# Nanobody substitutions against a Bacteroidota AraC family regulator

The nanobody covered a patch of helices and connecting loops on an AraC family transcriptional regulator from Bacteroidota, where hydrophobic side chains lay beside polar and charged ones. All structures and binding effects described here were computed, and none was measured in an experiment.

Target sequence: MYLHTLISREISSFKSIIEMNTYSNLKLEEIAFLCNMSLSTFKRRFISEYNEAPGKWLKNKRLQRAKKMLESGNLKPSDIYLEMGYNNLSNFSTAFKKKFGVSPKNVF

Starting nanobody: QVQLQESGGGLVQAGGSLRLSCAVSGISVSDLPLYWYRQAPGKQRELVAIITIQDLINYADSAKGRFTISRDNTKNTVYLQMDNLKPEDTAVYYCNASNLKSRYWGQGTQVTVSS

The two are predicted to dock like this:
Amino acid sequence: MYLHTLISREISSFKSIIEMNTYSNLKLEEIAFLCNMSLSTFKRRFISEYNEAPGKWLKNKRLQRAKKMLESGNLKPSDIYLEMGYNNLSNFSTAFKKKFGVSPKNVF
Amino acid sequence: QVQLQESGGGLVQAGGSLRLSCAVSGISVSDLPLYWYRQAPGKQRELVAIITIQDLINYADSAKGRFTISRDNTKNTVYLQMDNLKPEDTAVYYCNASNLKSRYWGQGTQVTVSS
Repeated sequence: MYLHTLISREISSFKSIIEMNTYSNLKLEEIAFLCNMSLSTFKRRFISEYNEAPGKWLKNKRLQRAKKMLESGNLKPSDIYLEMGYNNLSNFSTAFKKKFGVSPKNVF
Repeated sequence: QVQLQESGGGLVQAGGSLRLSCAVSGISVSDLPLYWYRQAPGKQRELVAIITIQDLINYADSAKGRFTISRDNTKNTVYLQMDNLKPEDTAVYYCNASNLKSRYWGQGTQVTVSS
């Protein structure tokens, strides 16, 4: 049994679980639970692997998806902000504009 | 309106088995992650088992090898099979369907394991 192979499988499983759950709207502690980790261990491991806090990383990924959804022309910000994890449209709009430089209602 | 109704709790001797059921209405059991939590008297509620919409499953360390979560999409029901029960498994067990957007709880079912 080779140590390098075991480490590679663990890294693959960790990243696979994160990828499968990037848009599932699970809480961070639930994603950590899927990884067999406490939330604190999950956060430390995530920062080591991604160089970013997991909450911020997930938020950014969800904003990128929201932008693609709005660019399709089929959805309005009011249709999607809850799925992006925001309690209200104003907070979603502020975060979106901070990341992309335009309000979500002005995306084409 | 969404309702979750647990059943199958009761009194059982240590080493015994119980199967908890959670009947769900108002949503499909395939549309949200599903959870079993438990809360012993004077303790914090703890997550026992999860099944995601992609069928990823995991358990608390205290439950691994003894408990099995499953769902039946045709009966719209979530199960927790509990084997080799121990007195420390005594708690109210709660079914939950939730994500960041929605959160739904059942009323709980009592499980009591006598030594």

Numbering runs sequentially along each chain, without an antibody scheme. Substitutions were made in the nanobody, each time on the current lead, which was initially the starting design.

## Step 1: L56T and R103L

With L56T in CDR2 and R103L in CDR3, the modelled interface deteriorated sharply. Leu56 had rested against the target's Met20 and Leu34, while Arg103 sat near its like-charged Lys27. The variant could not be placed reliably. Losing hydrophobic cover may have mattered, but the two effects were not separated.

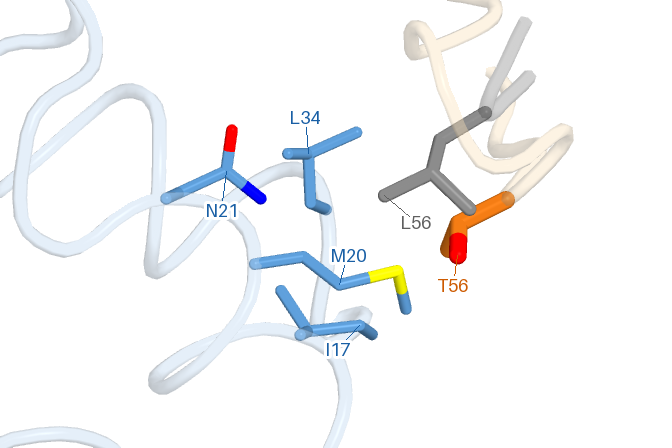
L56T near target Met20 and Leu34, with the old side chain gray, the new one orange and target residues blue. These views use one predicted model apiece and draw its polar contacts as dashes; only those that persist from model to model count as bonds in the text.

## Step 2: Y35F and T52M

Y35F in CDR1 together with T52M in CDR2 was expected to hurt. Tyr35 had hydrogen-bonded to target Glu30, and Thr52 had touched target Leu34. Phenylalanine lacks the bonding hydroxyl and methionine needs more room, so either could explain the uncertain placement of this variant.

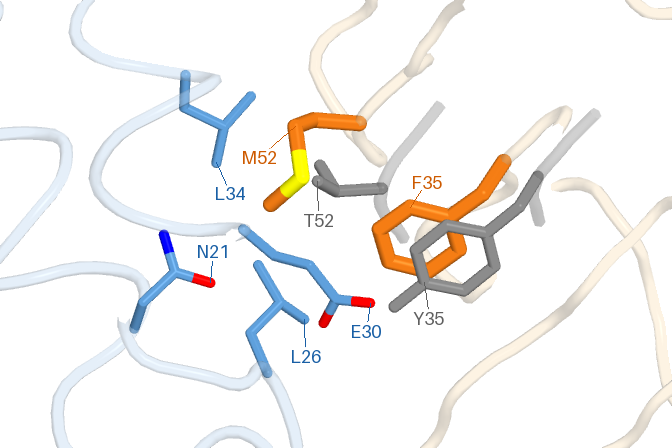
Y35F and T52M with target Leu26, Glu30 and Leu34.

## Step 3: K101R

K101R in CDR3 left the modelled interface about as good as before. Arginine kept lysine's positive charge and its contact with target Leu82. Binder Asn58 gained a hydrogen bond to the backbone of target Leu34, but the current lead stayed.

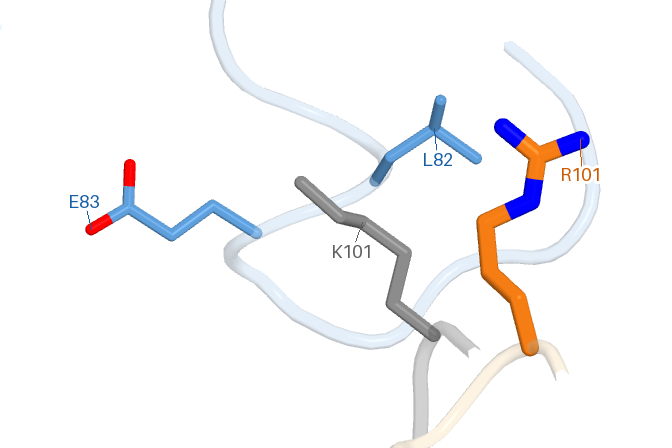
K101R beside target Leu82 and Glu83.

## Step 4: L100S

The modelled interface improved with L100S in CDR3, which was carried forward. Leu100 had touched the target's Asn25, Leu26 and Lys27 and shared a backbone hydrogen bond with Asn25. Serine met target Leu82 instead, and binder Arg103 gained a salt bridge to target Glu30. A loop rearrangement allowing that charge pair may have outweighed the lost contacts.

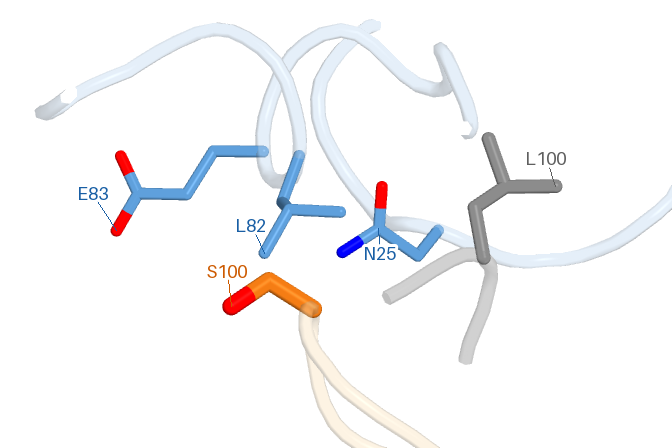
L100S with target Asn25, Leu82 and Glu83, the old binder laid onto the new pose.

## Step 5: L56Y and Y59G

Combining L56Y and Y59G in CDR2 was expected to hurt badly. Leu56 had nestled among target Ile17, Met20 and Leu34, whereas Tyr59 only grazed target Phe33. No dependable binding position emerged. Tyrosine may have crowded the leucine's site, or glycine may have loosened the nanobody's strand.

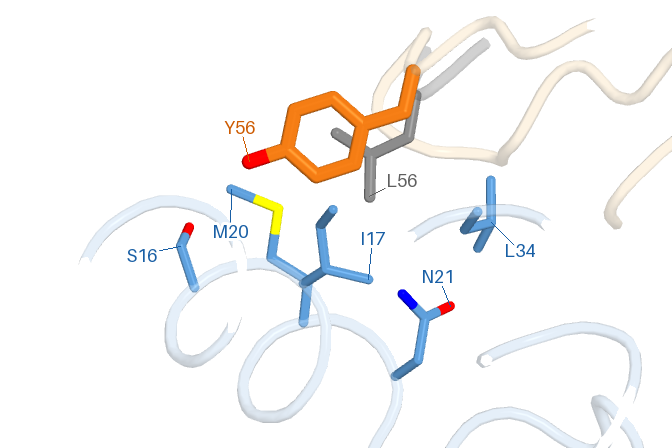
L56Y near target Ile17, Met20 and Leu34, the variant laid onto the earlier pose.

## Step 6: P33V and N58G

P33V in CDR1 and N58G in CDR2 improved the modelled interface, and both entered the current lead. Valine kept proline's hydrophobic contact with target Leu26. Asn58 had lain against target Phe33 and Leu34 and hydrogen-bonded to the Phe33 backbone, while glycine only brushed the pair. These contacts did not explain the gain, and neither substitution was tested alone.

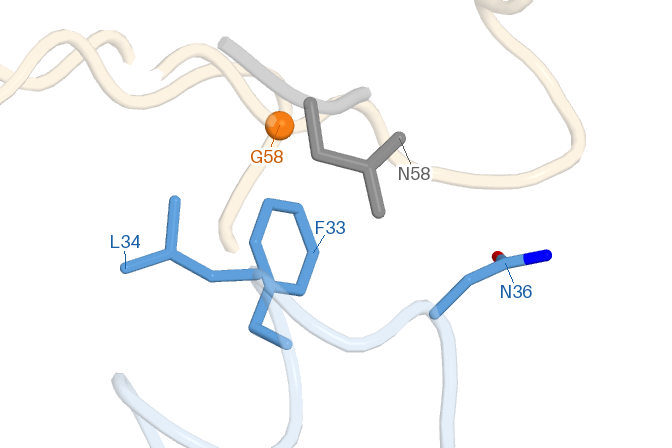
N58G beside target Phe33, Leu34 and Asn36.

## Step 7: V33F and Y35F

A large deterioration of the modelled interface followed V33F and Y35F in CDR1. The new ring at 33 reached beyond target Leu26 to Asn21 and Ser24. The ring at 35 touched target Leu26 and Glu30 but could not hydrogen-bond. Binder Tyr37 bonded to Glu30 instead, and binder Leu56 lost target Met20, suggesting an unfavorable shift of the nanobody.

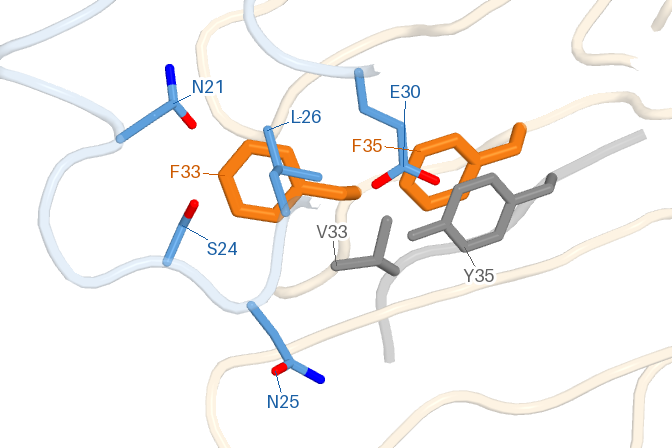
V33F and Y35F with target Asn21, Ser24, Leu26 and Glu30.

## Step 8: S98Y

S98Y in CDR3 made no appreciable difference to predicted binding and was not kept. Serine had hardly reached target Asn25, whereas tyrosine made hydrogen bonds to it, one through the Asn25 backbone, and leaned on target Leu26. Binder Ser100 also bonded to the backbone of target Ser24. Why the added contacts brought no benefit was unclear.

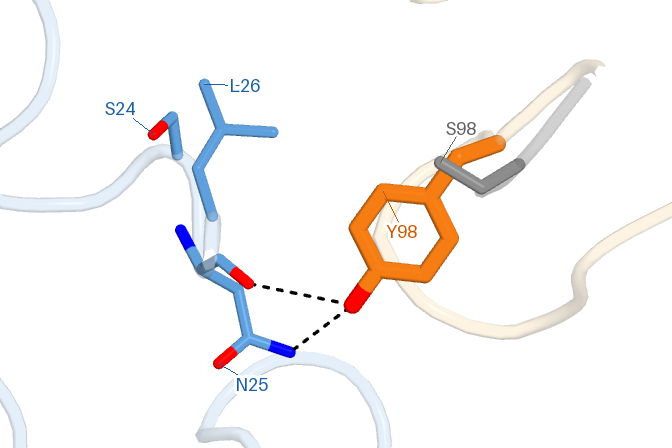
S98Y beside target Ser24, Asn25 and Leu26.

## Step 9: Y35E and G58D

Y35E in CDR1 with G58D in CDR2 was expected to hurt severely. The variant's position was too uncertain to assign contacts. Glutamate replaced the hydrogen-bond donor to target Glu30 with a like charge, and aspartate put a charge where glycine had skimmed hydrophobic Phe33 and Leu34 on the target. Both were plausible liabilities.

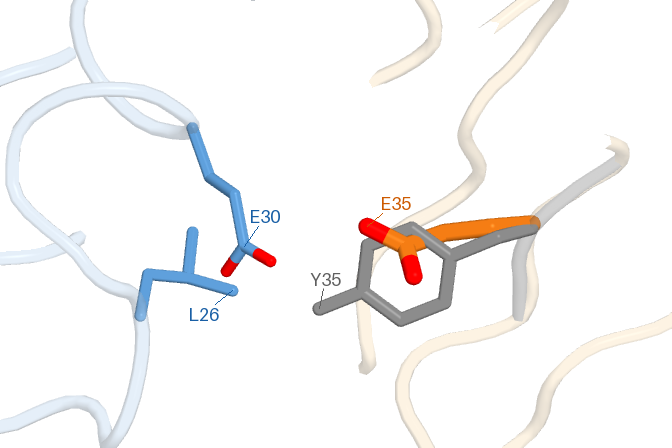
Y35E near target Leu26 and Glu30, the variant laid onto the earlier pose.

## Step 10: G58P and Y59Q

The modelled interface deteriorated under G58P and Y59Q in CDR2. Proline pressed more closely than glycine on target Phe33 and Leu34, and glutamine kept only tyrosine's faint contact with target Asn36. Binder Tyr37 replaced Tyr35 in bonding to target Glu30, while binder Leu56 and Ala60 lost target Met20 and Phe33, respectively. Closer local contact apparently came with a poorer overall fit.

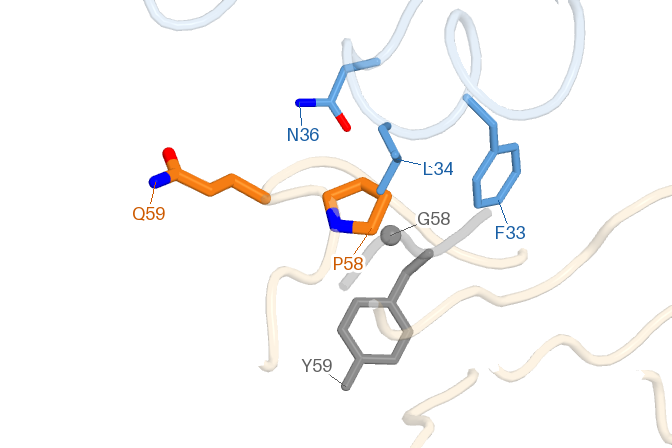
G58P and Y59Q with target Phe33, Leu34 and Asn36.

## Step 11: I50V

On its own, I50V in CDR2 was expected to hurt. Valine touched the same target residues as isoleucine, Phe33 and Leu34. Being one carbon smaller, it probably filled this hydrophobic space less completely.

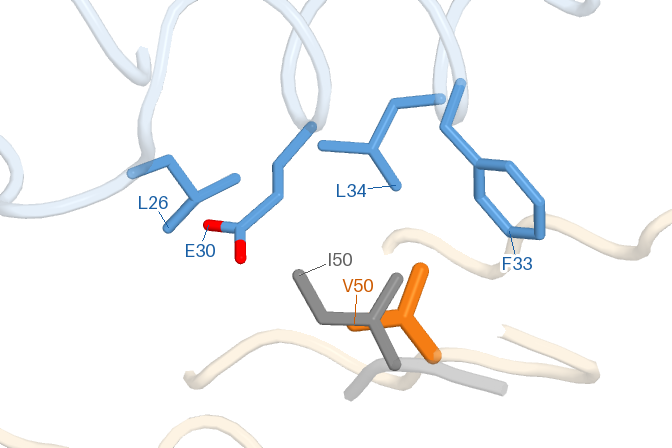
I50V with target Leu26, Glu30, Phe33 and Leu34.

## Step 12: S98W and N99S

S98W and N99S in CDR3 caused a steep deterioration of the modelled interface. Tryptophan, like serine, only grazed target Asn25, and position 99 lost the hydrogen bond its backbone had made to that residue. The loop may have shifted, though bulk alone was an unlikely cause, since tyrosine had been tolerated at 98.

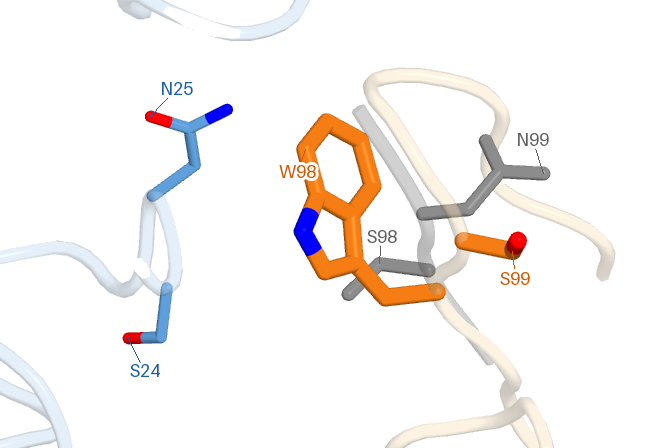
S98W and N99S near target Ser24 and Asn25.

## Step 13: R103L

Tested alone, R103L in CDR3 made the modelled interface deteriorate. Arginine had formed a salt bridge with target Glu30, whereas leucine found no lasting partner. That attraction seemed to be worth more than relief from the nearby positive charge of target Lys27.

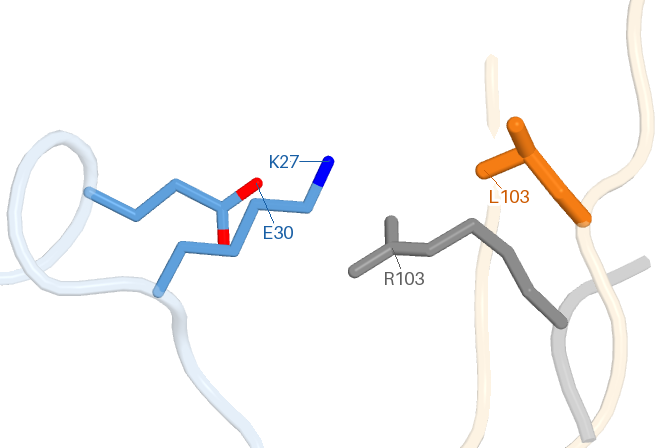
R103L near target Lys27 and Glu30.

## Step 14: S98P

S98P in CDR3 was expected to hurt greatly. Serine had made only a marginal contact with target Asn25, yet the variant had no reliable placement. Proline restricts the backbone and removes its amide hydrogen, so it may have distorted the loop.

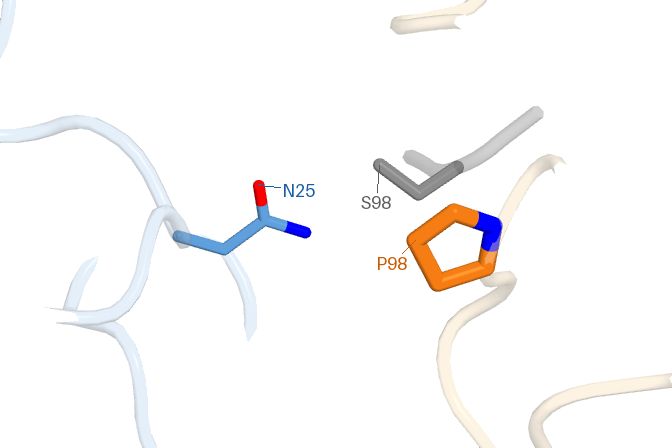
S98P beside target Asn25.

## Step 15: I53T and S100F

With I53T in CDR2 and S100F in CDR3, the modelled interface improved, and the variant became the current lead. Position 53 had no persistent target contact before or after. Ser100 had by now been touching target Glu83, and phenylalanine kept that contact while adding Ser24 and Asn25. Binder Ser98 also gained a hydrogen bond to Asn25. The broad ring offered a plausible explanation, but its effect was not isolated.

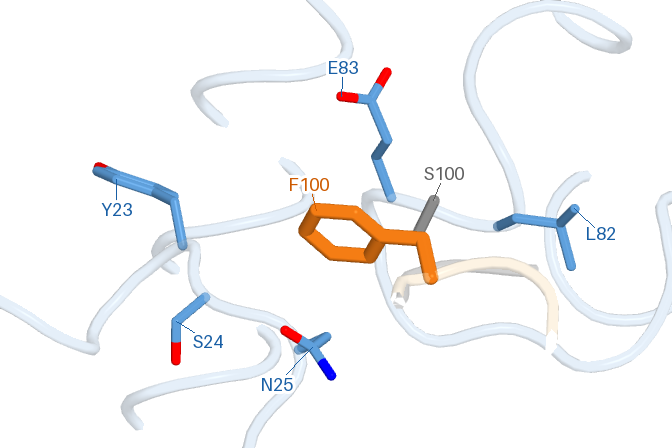
S100F among target Ser24, Asn25 and Glu83.

## Step 16: Y35D and N99I

Y35D in CDR1 plus N99I in CDR3 was expected to hurt substantially. Aspartate traded tyrosine's hydrogen bond for a like charge near target Glu30, and isoleucine lost asparagine's light contact with target Asn25. Binder Ser98 and Phe100 also lost their hold on Asn25. Repulsion may have contributed, as may a change in loop shape.

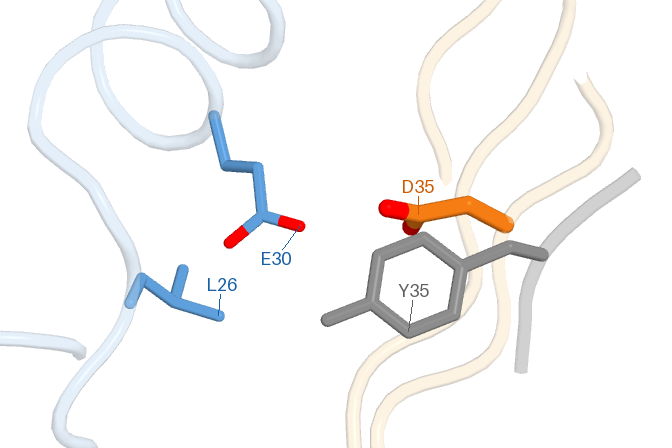
Y35D near target Leu26 and Glu30.

## Step 17: G58V

The modelled interface deteriorated drastically with G58V in CDR2. Glycine had sat lightly against target Phe33 and Leu34, and with valine no trustworthy arrangement was found. Since asparagine had been accommodated earlier, valine's branching next to the backbone may have been the obstacle.

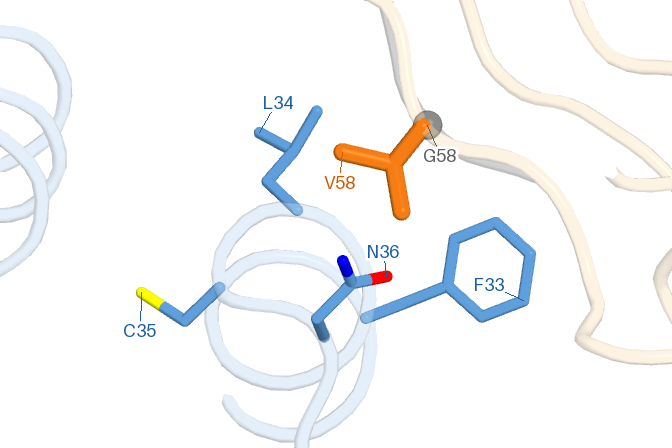
G58V near target Phe33, Leu34 and Asn36, the variant laid onto the earlier pose.

## The final design

The best design came from step 15 and differed from the start by P33V, I53T, N58G and L100F. Its modelled interface was confidently placed and greatly improved over the original.

Final nanobody: QVQLQESGGGLVQAGGSLRLSCAVSGISVSDLVLYWYRQAPGKQRELVAIITTQDLIGYADSAKGRFTISRDNTKNTVYLQMDNLKPEDTAVYYCNASNFKSRYWGQGTQVTVSS

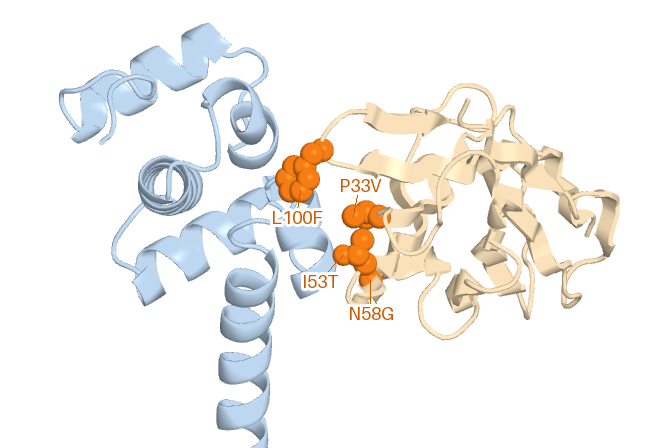
The final complex, with the target pale blue, the binder pale orange and side chains that differ from the start as orange spheres.

## What the predictions favor

The predictions favor close hydrophobic cover of the target's Met20, Phe33 and Leu34. Binder Leu47, Ile50, Thr52, Gln54, Leu56 and Ala60 supplied it, with isoleucine preferred to valine at 50. Alongside them, binder Val33 covered target Leu26 and Lys64 hydrogen-bonded to target Asn36.

Target Glu30 appears to want a hydrogen-bond donor at binder position 35 and a positive charge at 103, provided by tyrosine and arginine. Every variant lacking Tyr35 fared worse, although each carried a second substitution. Around target Asn25, the favored CDR3 combined a small polar Ser98 with an aromatic Phe100 that also reached target Glu83.

The predictions argue against proline at 98, valine in place of Gly58 and loss of the Arg103 charge. Less directly, they discourage acidic residues at 35 and replacement of Leu56. Extra contacts offered little when the established ones were disturbed.